An aspartate sits on a loop of this target, a charged residue at the edge of an otherwise oily patch formed by a short helix and neighbouring strands. The target is a transposase IS204/IS1001/IS1096/IS1165 zinc-finger domain-containing protein from Bacillota, possibly just one domain of it, and the binder was a helical, 90-residue minibinder.

Target sequence: MDELIKLLDKNLICKSTKISTDSIYFYVESTRKNCTCPNCQMVSSRTHSRYKRSFQDLPIQEKKVIITLMNRKMFCDNPLCDRTTFAEYFSFIDSKAKKLED

Starting binder: MEEIIRLLKELKDRGFYRGLFSLIALVWMKLEQGVSSEKIVEALKEVVRIYAQLMEEAEQQGQELSEEEEERLQQRIINRFQELVRQLRQ

The two are predicted to dock like this:
Amino acid sequence: MDELIKLLDKNLICKSTKISTDSIYFYVESTRKNCTCPNCQMVSSRTHSRYKRSFQDLPIQEKKVIITLMNRKMFCDNPLCDRTTFAEYFSFIDSKAKKLED
Amino acid sequence: MEEIIRLLKELKDRGFYRGLFSLIALVWMKLEQGVSSEKIVEALKEVVRIYAQLMEEAEQQGQELSEEEEERLQQRIINRFQELVRQLRQ
């Protein structure tokens, strides 16, 4: 699984999977040690908090495919930056989440 | 495993984004169920061929697929892969 998931984002690993009657769950998290602040472009390494994000992909045989990401909110380490914190970004996952904003 | 990854990457490179995680999940499930990698490779080769053909036909017609149309097409590919693996009869 870990080799397969890297096709989506090289910075993701799958921590566990769970198969139920109506759903298939994948629990993923980041392998990154550092993140770049989107406002000031400085590298930041301090985690502010963690939170779960979930989204669906296309179903398999009537089972929902659900990905749960343990996402991170980082401190911006640049004292000159207007932004105190920022969320870690994953291009593939975040484009899927945009579809679920409603 | 290398061939499976190569074939999945070919789909990704051709724009198979909307169902990619689900196809990855399906491949993983079949490997865990004991389906041979050769059978998975055979099924993946066929769905890569089908997807490439459908995308080339859309391009030749100047057709730009909506998000919903892309999802339906990629769901068909996932369903076809599943059917092919089942047809190889264990």
């Amino acid at each position: 699984m870990d080799e397969l998931i890297k096709l989506l984002d090289k910075n993701l690993i799958c921590k566990s999977t769970k198969i139920s009657t109506d759903s298939i769950y994948f629990y993923v998290e980041s392998t990154r040690k550092n993140c770049t602040c989107p406002n000031c472009q400085m590298v930041s390494s301090r985690t502010h908090s963690r939170y779960k994000r979930s989204f669906q992909d296309l179903p398999i045989q009537e089972k929902k495919v659900i990905i749960t990401l343990m996402n991170r909110k980082m401190f911006c380490d640049n004292p000159l930056c207007d932004r105190t914190t920022f969320a870690e970004y994953f291009s593939f996952i975040d484009s899927k989440a945009k579809k679920l904003e409603d | 495993m290398e061939e499976i990854i190569r074939l999945l990457k070919e789909l990704k490179d051709r724009g198979f984004y909307r169902g990619l995680f689900s196809l990855i999940a399906l491949v993983w499930m079949k490997l865990e169920q004991g389906v041979s990698s050769e059978k998975i490779v055979e099924a993946l080769k066929e769905v890569v061929r089908i997807y490439a053909q459908l995308m080339e036909e859309a391009e030749q017609q100047g057709q730009e697929l909506s998000e919903e149309e892309e999802e339906r097409l990629q769901q068909r590919i996932i369903n076809r892969f599943q059917e092919l693996v089942r047809q190889l009869r264990q």

All structures and changes in binding here were computed, and none was measured. At the start, binder helix 1 lay against the target's Glu3 and Leu7, helix 2 covered the oily patch beside that aspartate, Asp57, and helix 4 followed the target loop from Leu58 to Gln61. Each candidate was built on the current lead and compared with it.

The first candidate, p.Phe21Leu + p.Gln82Asp, gave a predicted interface about equal to the starting one, which stayed the current lead. On helix 2, leucine gave up target Ile5 but retained phenylalanine's hydrophobic pocket of Leu8, Phe26, Val65 and Ile67, and its backbone hydrogen bond to Asp57. On helix 4, Asp82 still hydrogen-bonded to target Gln61 but no longer lay against it.

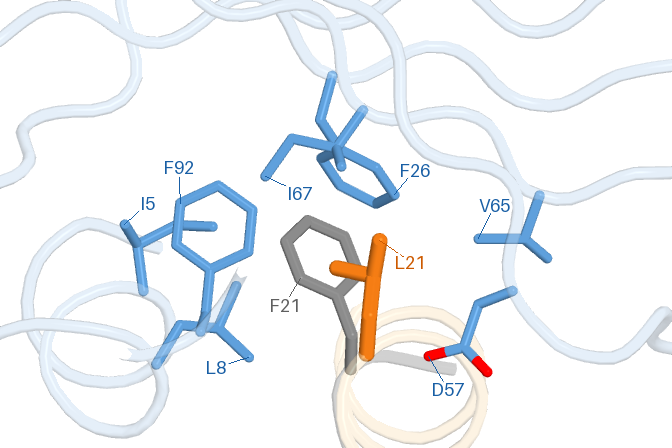
Binder p.Phe21Leu near target Leu8, Phe26, Val65 and Ile67, with the old side chain gray, the new one orange and target residues blue. These views use one predicted model apiece and draw its polar contacts as dashes; a bond that most other predictions lack is treated as absent in the text.

I'd call p.Phe21Leu + p.Glu67Arg a winner for predicted binding, and both changes were carried forward. Leu21 sat as in the previous candidate, while Arg67 on helix 4 only grazed target Lys96, as the glutamate had grazed Lys99. Removing an acid near lysines hardly suggests a gain, so the contacts left this result unexplained.

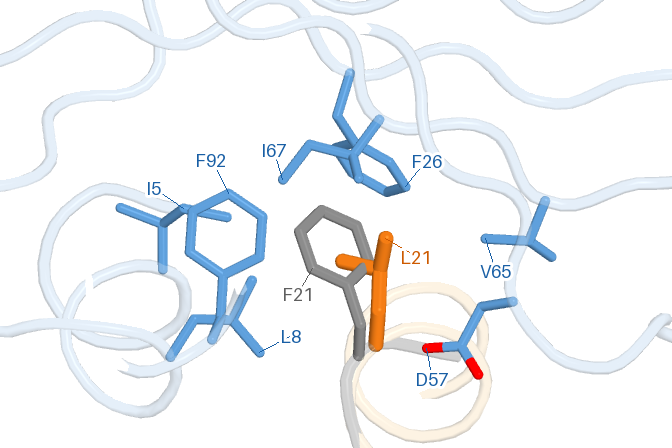
Binder p.Phe21Leu among target Leu8, Phe26, Asp57, Val65 and Ile67.

With p.Ile5Gln + p.Ile78Lys, the modelled complex seemed more loosely bound. On helix 1, Gln5 lost isoleucine's contacts with target Leu4 and Leu7; on helix 4, Lys78 left target Leu58 for Ile60. Both found backbone hydrogen bonds, to Glu3 and Pro59 respectively, but these apparently did not repay the lost hydrophobic packing.

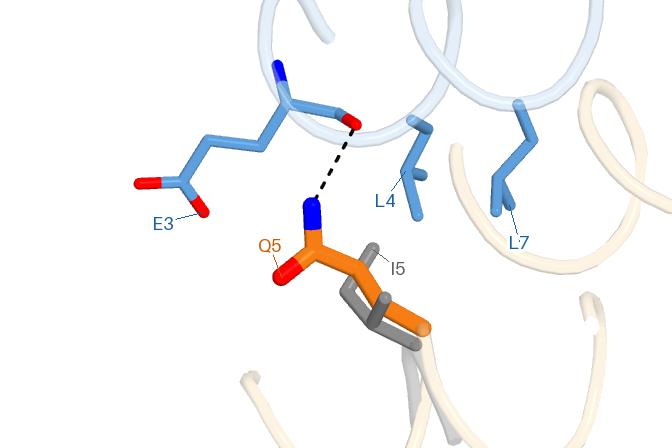
Binder p.Ile5Gln beside target Glu3, Leu4 and Leu7.

The predicted binding call for p.Ile5Met was no change, and isoleucine stayed. Methionine covered the same target residues, Glu3, Leu4 and Leu7, so a flexible hydrophobic chain seemed to serve as well as a branched one.

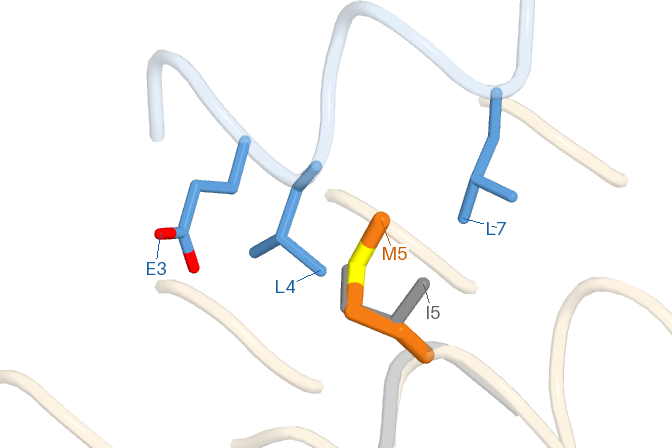
Binder p.Ile5Met beside target Glu3, Leu4 and Leu7.

Put simply, p.Arg67Tyr left the binder predicted to stick much as before, and it was not kept. Tyrosine, like arginine, only brushed target Lys96, suggesting that a positive charge was not required at this fringe position.

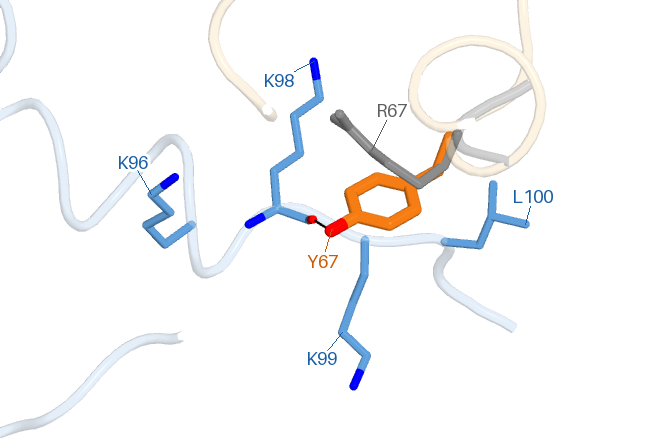
Binder p.Arg67Tyr near target Lys96, Lys98 and Lys99.

The computed interface for p.Ser22His was likely worse than the current lead's. On helix 2, serine had hydrogen-bonded to the backbone of target Leu58 and touched Ile60, whereas histidine met Val65 instead. Binder Leu26, Gln75 and Ile78 all lost contacts with the Leu58 to Ile60 stretch, as though the ring had wedged that loop away.

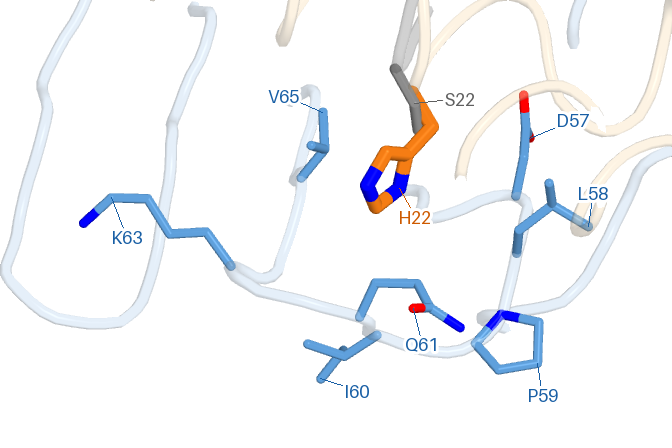
Binder p.Ser22His near target Leu58, Ile60 and Val65.

I'd rate p.Leu20Tyr + p.Ile24Gln a loser for predicted binding. Both sat on helix 2. Tyr20 kept target Leu8 and added Leu7 and a backbone hydrogen bond to Asp57. Gln24 hydrogen-bonded to the backbone of target Leu4 but lost Leu7 and Leu8. I suspect the polar amide suited those leucines poorly, though the pairing prevented a firm assignment.

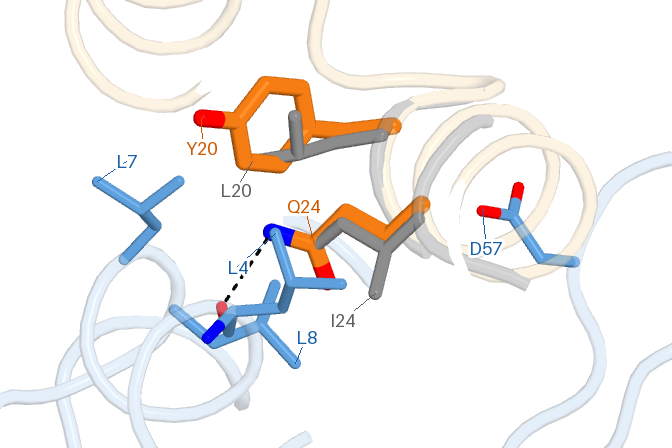
Binder p.Leu20Tyr + p.Ile24Gln with target Leu4, Leu7, Leu8 and Asp57.

With p.Ile5Trp, the modelled complex seemed just as tightly bound, and the current lead stood. Tryptophan lost target Leu4, kept Glu3 and Leu7, and hydrogen-bonded to the Glu3 backbone. The position evidently had room for a large ring.

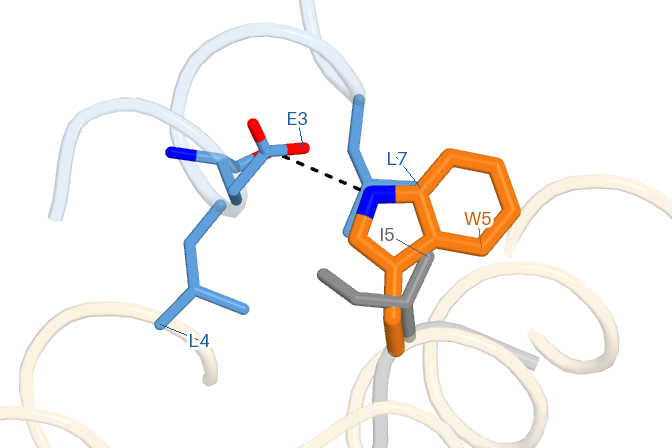
Binder p.Ile5Trp against target Glu3, Leu4 and Leu7.

For p.Gly19Thr + p.Leu21Asp, the predicted binding call was a loss. Thr19, in the loop before helix 2, gained contact with target Leu58. Asp21 formed a salt bridge with target Lys96, but lost Phe26, Val65 and the backbone hydrogen bond to Asp57. A carboxylate in an oily pocket, close to Asp57's own negative charge, was the likelier culprit.

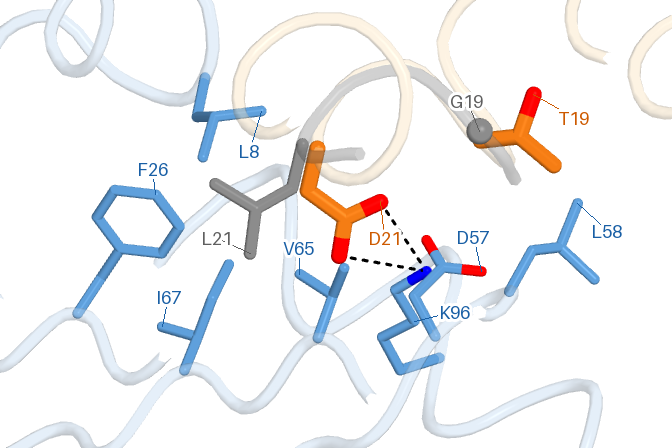
Binder p.Gly19Thr + p.Leu21Asp near target Phe26, Asp57, Leu58 and Lys96.

In short, p.Leu20Val + p.Leu21Gln made the binder stick less tightly in the prediction. The shorter Val20 scarcely reached target Leu8. Gln21 preserved the backbone bond to Asp57 but lost target Phe26 and Val65, so both changes thinned the hydrophobic contact.

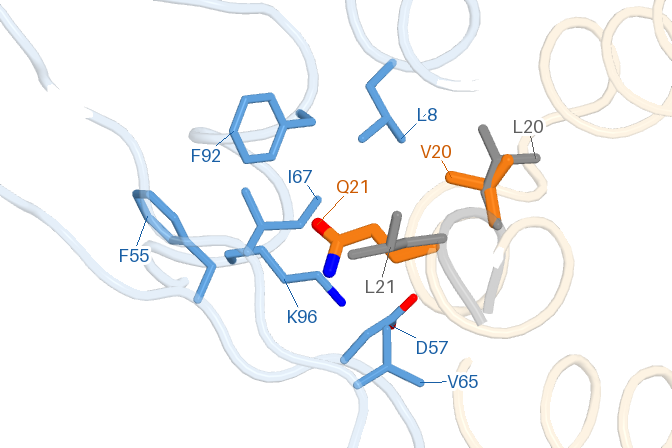
Binder p.Leu20Val + p.Leu21Gln near target Leu8, Asp57, Val65 and Ile67.

The interface predicted for p.Arg18Gln + p.Leu26Glu likely fell short of the current lead's. Loop residue 18 only skimmed the target in either form. On helix 2, Glu26 traded leucine's contact with target Ile60 for a hydrogen bond to Gln61, and uncovering that isoleucine may have been the cost.

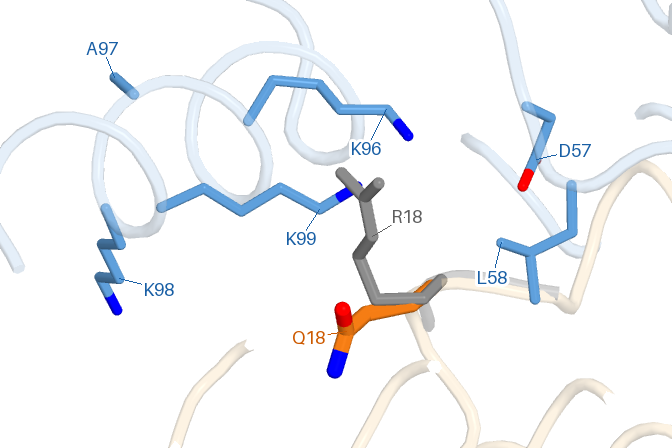
Binder p.Arg18Gln near target Asp57, Leu58 and Lys96.

I'd call p.Ser22Ala a winner for modelled binding, and it joined the current lead. Alanine gave up serine's hydrogen bond to target Leu58 and its contact with Ile60, but its backbone bonded to Asp57. Binder Glu71 now reached target Leu58, and Ile78 reached Ile60. Given the histidine result, a small side chain probably let this loop settle better.

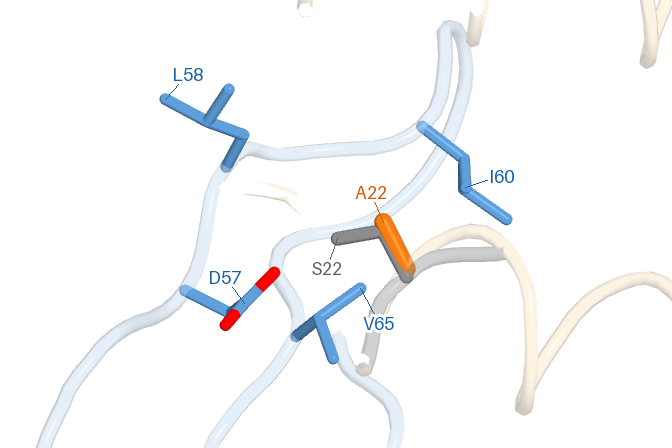
Binder p.Ser22Ala beside target Asp57, Leu58 and Ile60.

With p.Lys9Arg + p.Gln74His, the computed complex seemed more tightly bound, and both were carried forward. On helix 1, Arg9 rested on target Leu7, which lysine had hardly reached. His74 on helix 4 stayed as marginal to target Leu58 as glutamine. Elsewhere, the backbones of binder Gly19 and Leu20 bonded to Asp57, and Arg67 formed a salt bridge with target Glu101. Neither change could be credited alone.

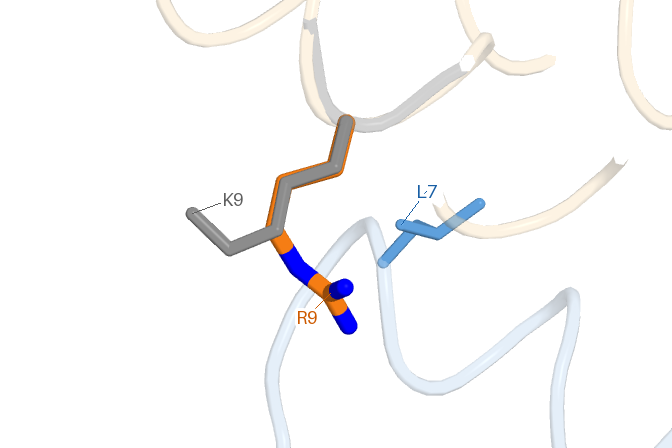
Binder p.Lys9Arg beside target Leu7.

The call on predicted binding for p.Tyr17Gln + p.Arg67Ile was no change, and neither was kept. Loop residue 17 lost its packing against target Lys98 and Lys99, and Ile67 lost the Glu101 salt bridge. Either those contacts mattered little, or new ones from binder Arg18 to target Gln56, Asp57 and Leu58 compensated.

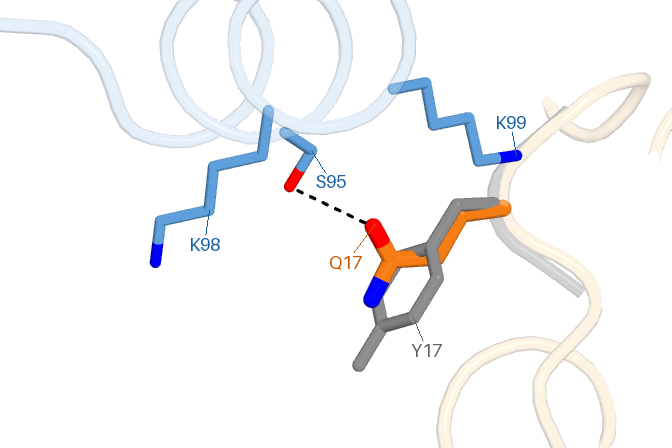
Binder p.Tyr17Gln near target Ser95, Lys98 and Lys99.

Put plainly, p.Ile24Tyr was predicted to make the binder stick far less tightly. Isoleucine had nestled among target Leu4, Leu7 and Leu8; tyrosine kept only Leu4 and reached toward Met1 and Phe26. Binder Ile5 and Leu8 also lost target Leu7, suggesting that the ring was too bulky and disturbed the packing around the target helix.

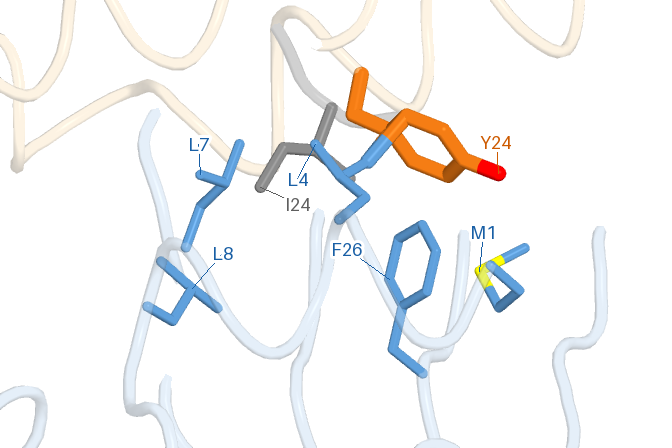
Binder p.Ile24Tyr with target Met1, Leu4, Leu7, Leu8 and Phe26.

The computed interface for p.Leu21Tyr + p.Glu70Arg was likely far worse than the current lead's. Tyr21 left target Phe26 and Val65 for Ile5, Leu8 and Phe92. Since phenylalanine had fitted here, the hydroxyl seemed more suspect than the ring. On helix 4, Arg70 lost glutamate's salt bridge to target Lys98, and binder Arg67 lost its bridge to Glu101, so either change could have been responsible.

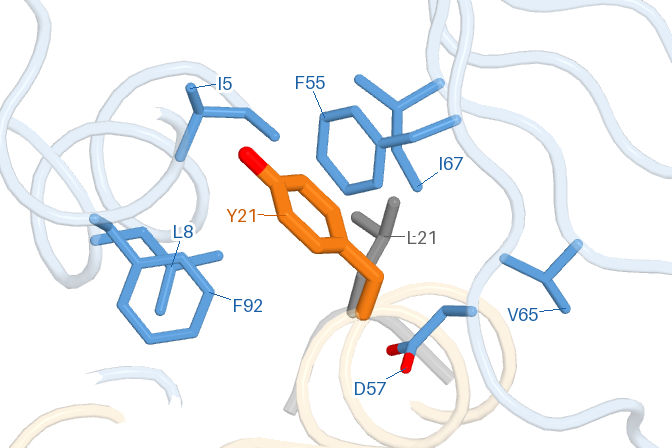
Binder p.Leu21Tyr among target Ile5, Leu8, Val65, Ile67 and Phe92.

I'd call p.Leu8Met + p.Ala25Ser neutral for predicted binding, and the current lead stood. Met8 on helix 1 lay against target Leu7 as leucine had. Ser25 on helix 2 kept target Phe26 but lost target Ile24. Both were modest swaps in size, which probably explained the tolerance.

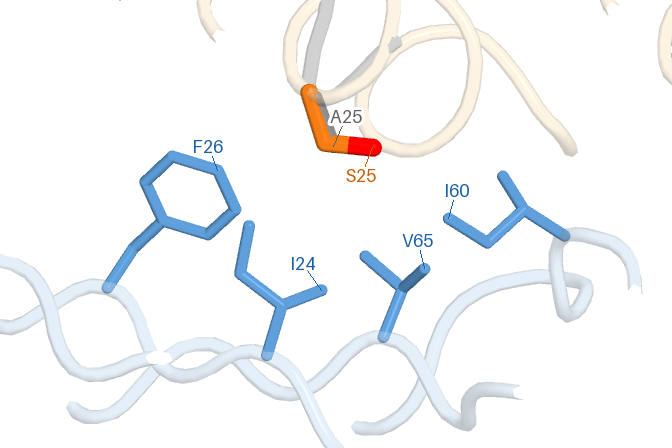
Binder p.Ala25Ser near target Ile24 and Phe26.

With p.Leu21Met + p.Ala22Met, the modelled complex seemed more loosely bound. Met21 exchanged target Phe26 and Val65 for Leu8 and Phe55. Met22 added contacts with target Pro59, Ile60, Lys64 and Val65, yet binder Gln75 lost Pro59 and Gln82 lost its hydrogen bond to Gln61. Bulk at position 22 may again have displaced the loop.

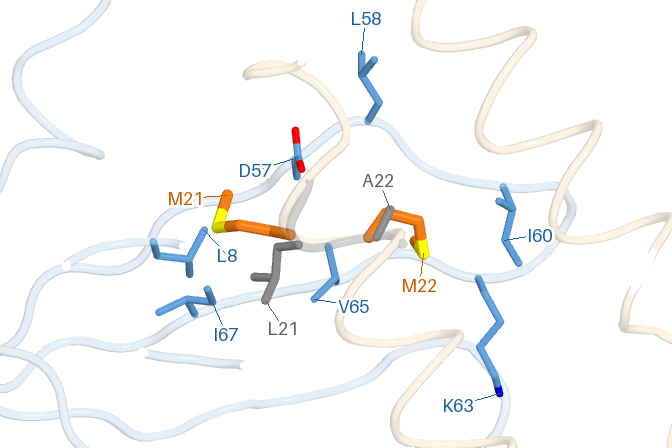
Binder p.Leu21Met + p.Ala22Met near target Leu8, Asp57, Ile60 and Val65.

The predicted binding call for p.Arg18Lys was no change, so arginine stayed. Arginine had lain along target Lys98 and Lys99 and formed a salt bridge with Glu101, while lysine touched Leu58 instead. That bridge appeared dispensable.

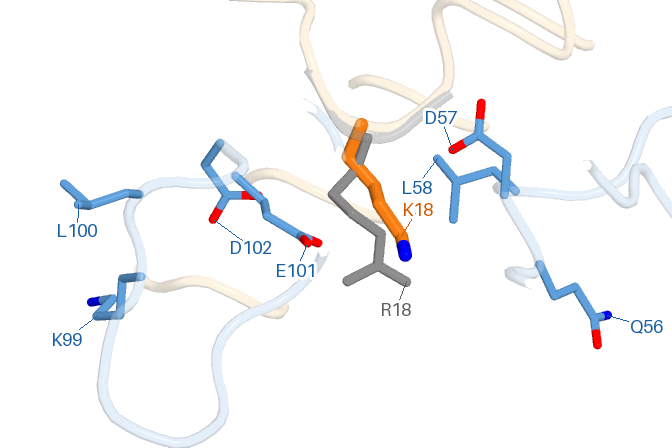
Binder p.Arg18Lys near target Leu58, Lys99 and Glu101.

The best design overall carried p.Lys9Arg + p.Phe21Leu + p.Ser22Ala + p.Glu67Arg + p.Gln74His. It was predicted to bind far better than the starting design, through a confidently modelled interface.

Final binder: MEEIIRLLRELKDRGFYRGLLALIALVWMKLEQGVSSEKIVEALKEVVRIYAQLMEEAEQQGQELSREEEERLHQRIINRFQELVRQLRQ

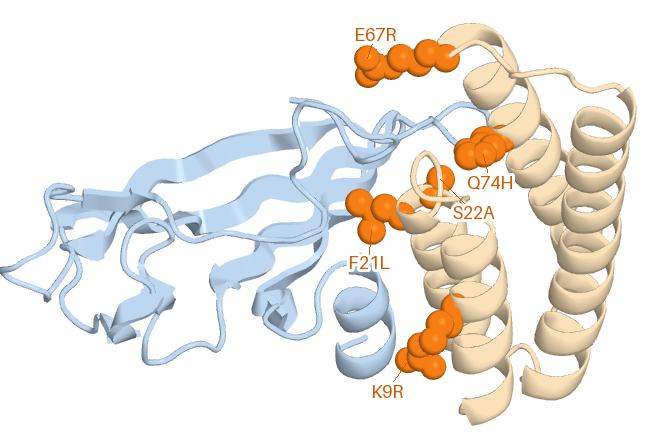
The whole final complex, with the target pale blue, the binder pale orange and the side chains that differ from the start as orange spheres.

For this target, the predictions favored an interface carried by the start of binder helix 2, with backbone hydrogen bonds from positions 19 to 22 converging on target Asp57. Position 21 did best with leucine or phenylalanine against target Phe26, Val65 and Ile67; every other residue tried there lost Phe26 and Val65 and fared worse, although always alongside a second change. Position 22 favored the small alanine, and position 24 favored isoleucine among the target's Leu4, Leu7 and Leu8.

Around that core, the models favored keeping hydrophobic side chains at binder positions 20, 26 and 78, on evidence from paired changes. Position 5 accepted hydrophobic residues of varied size, and the salt bridges to target Glu101 looked optional. The things to avoid were bulk at 22, an aromatic ring at 24, and polar or charged side chains that bought a hydrogen bond at the expense of hydrophobic packing.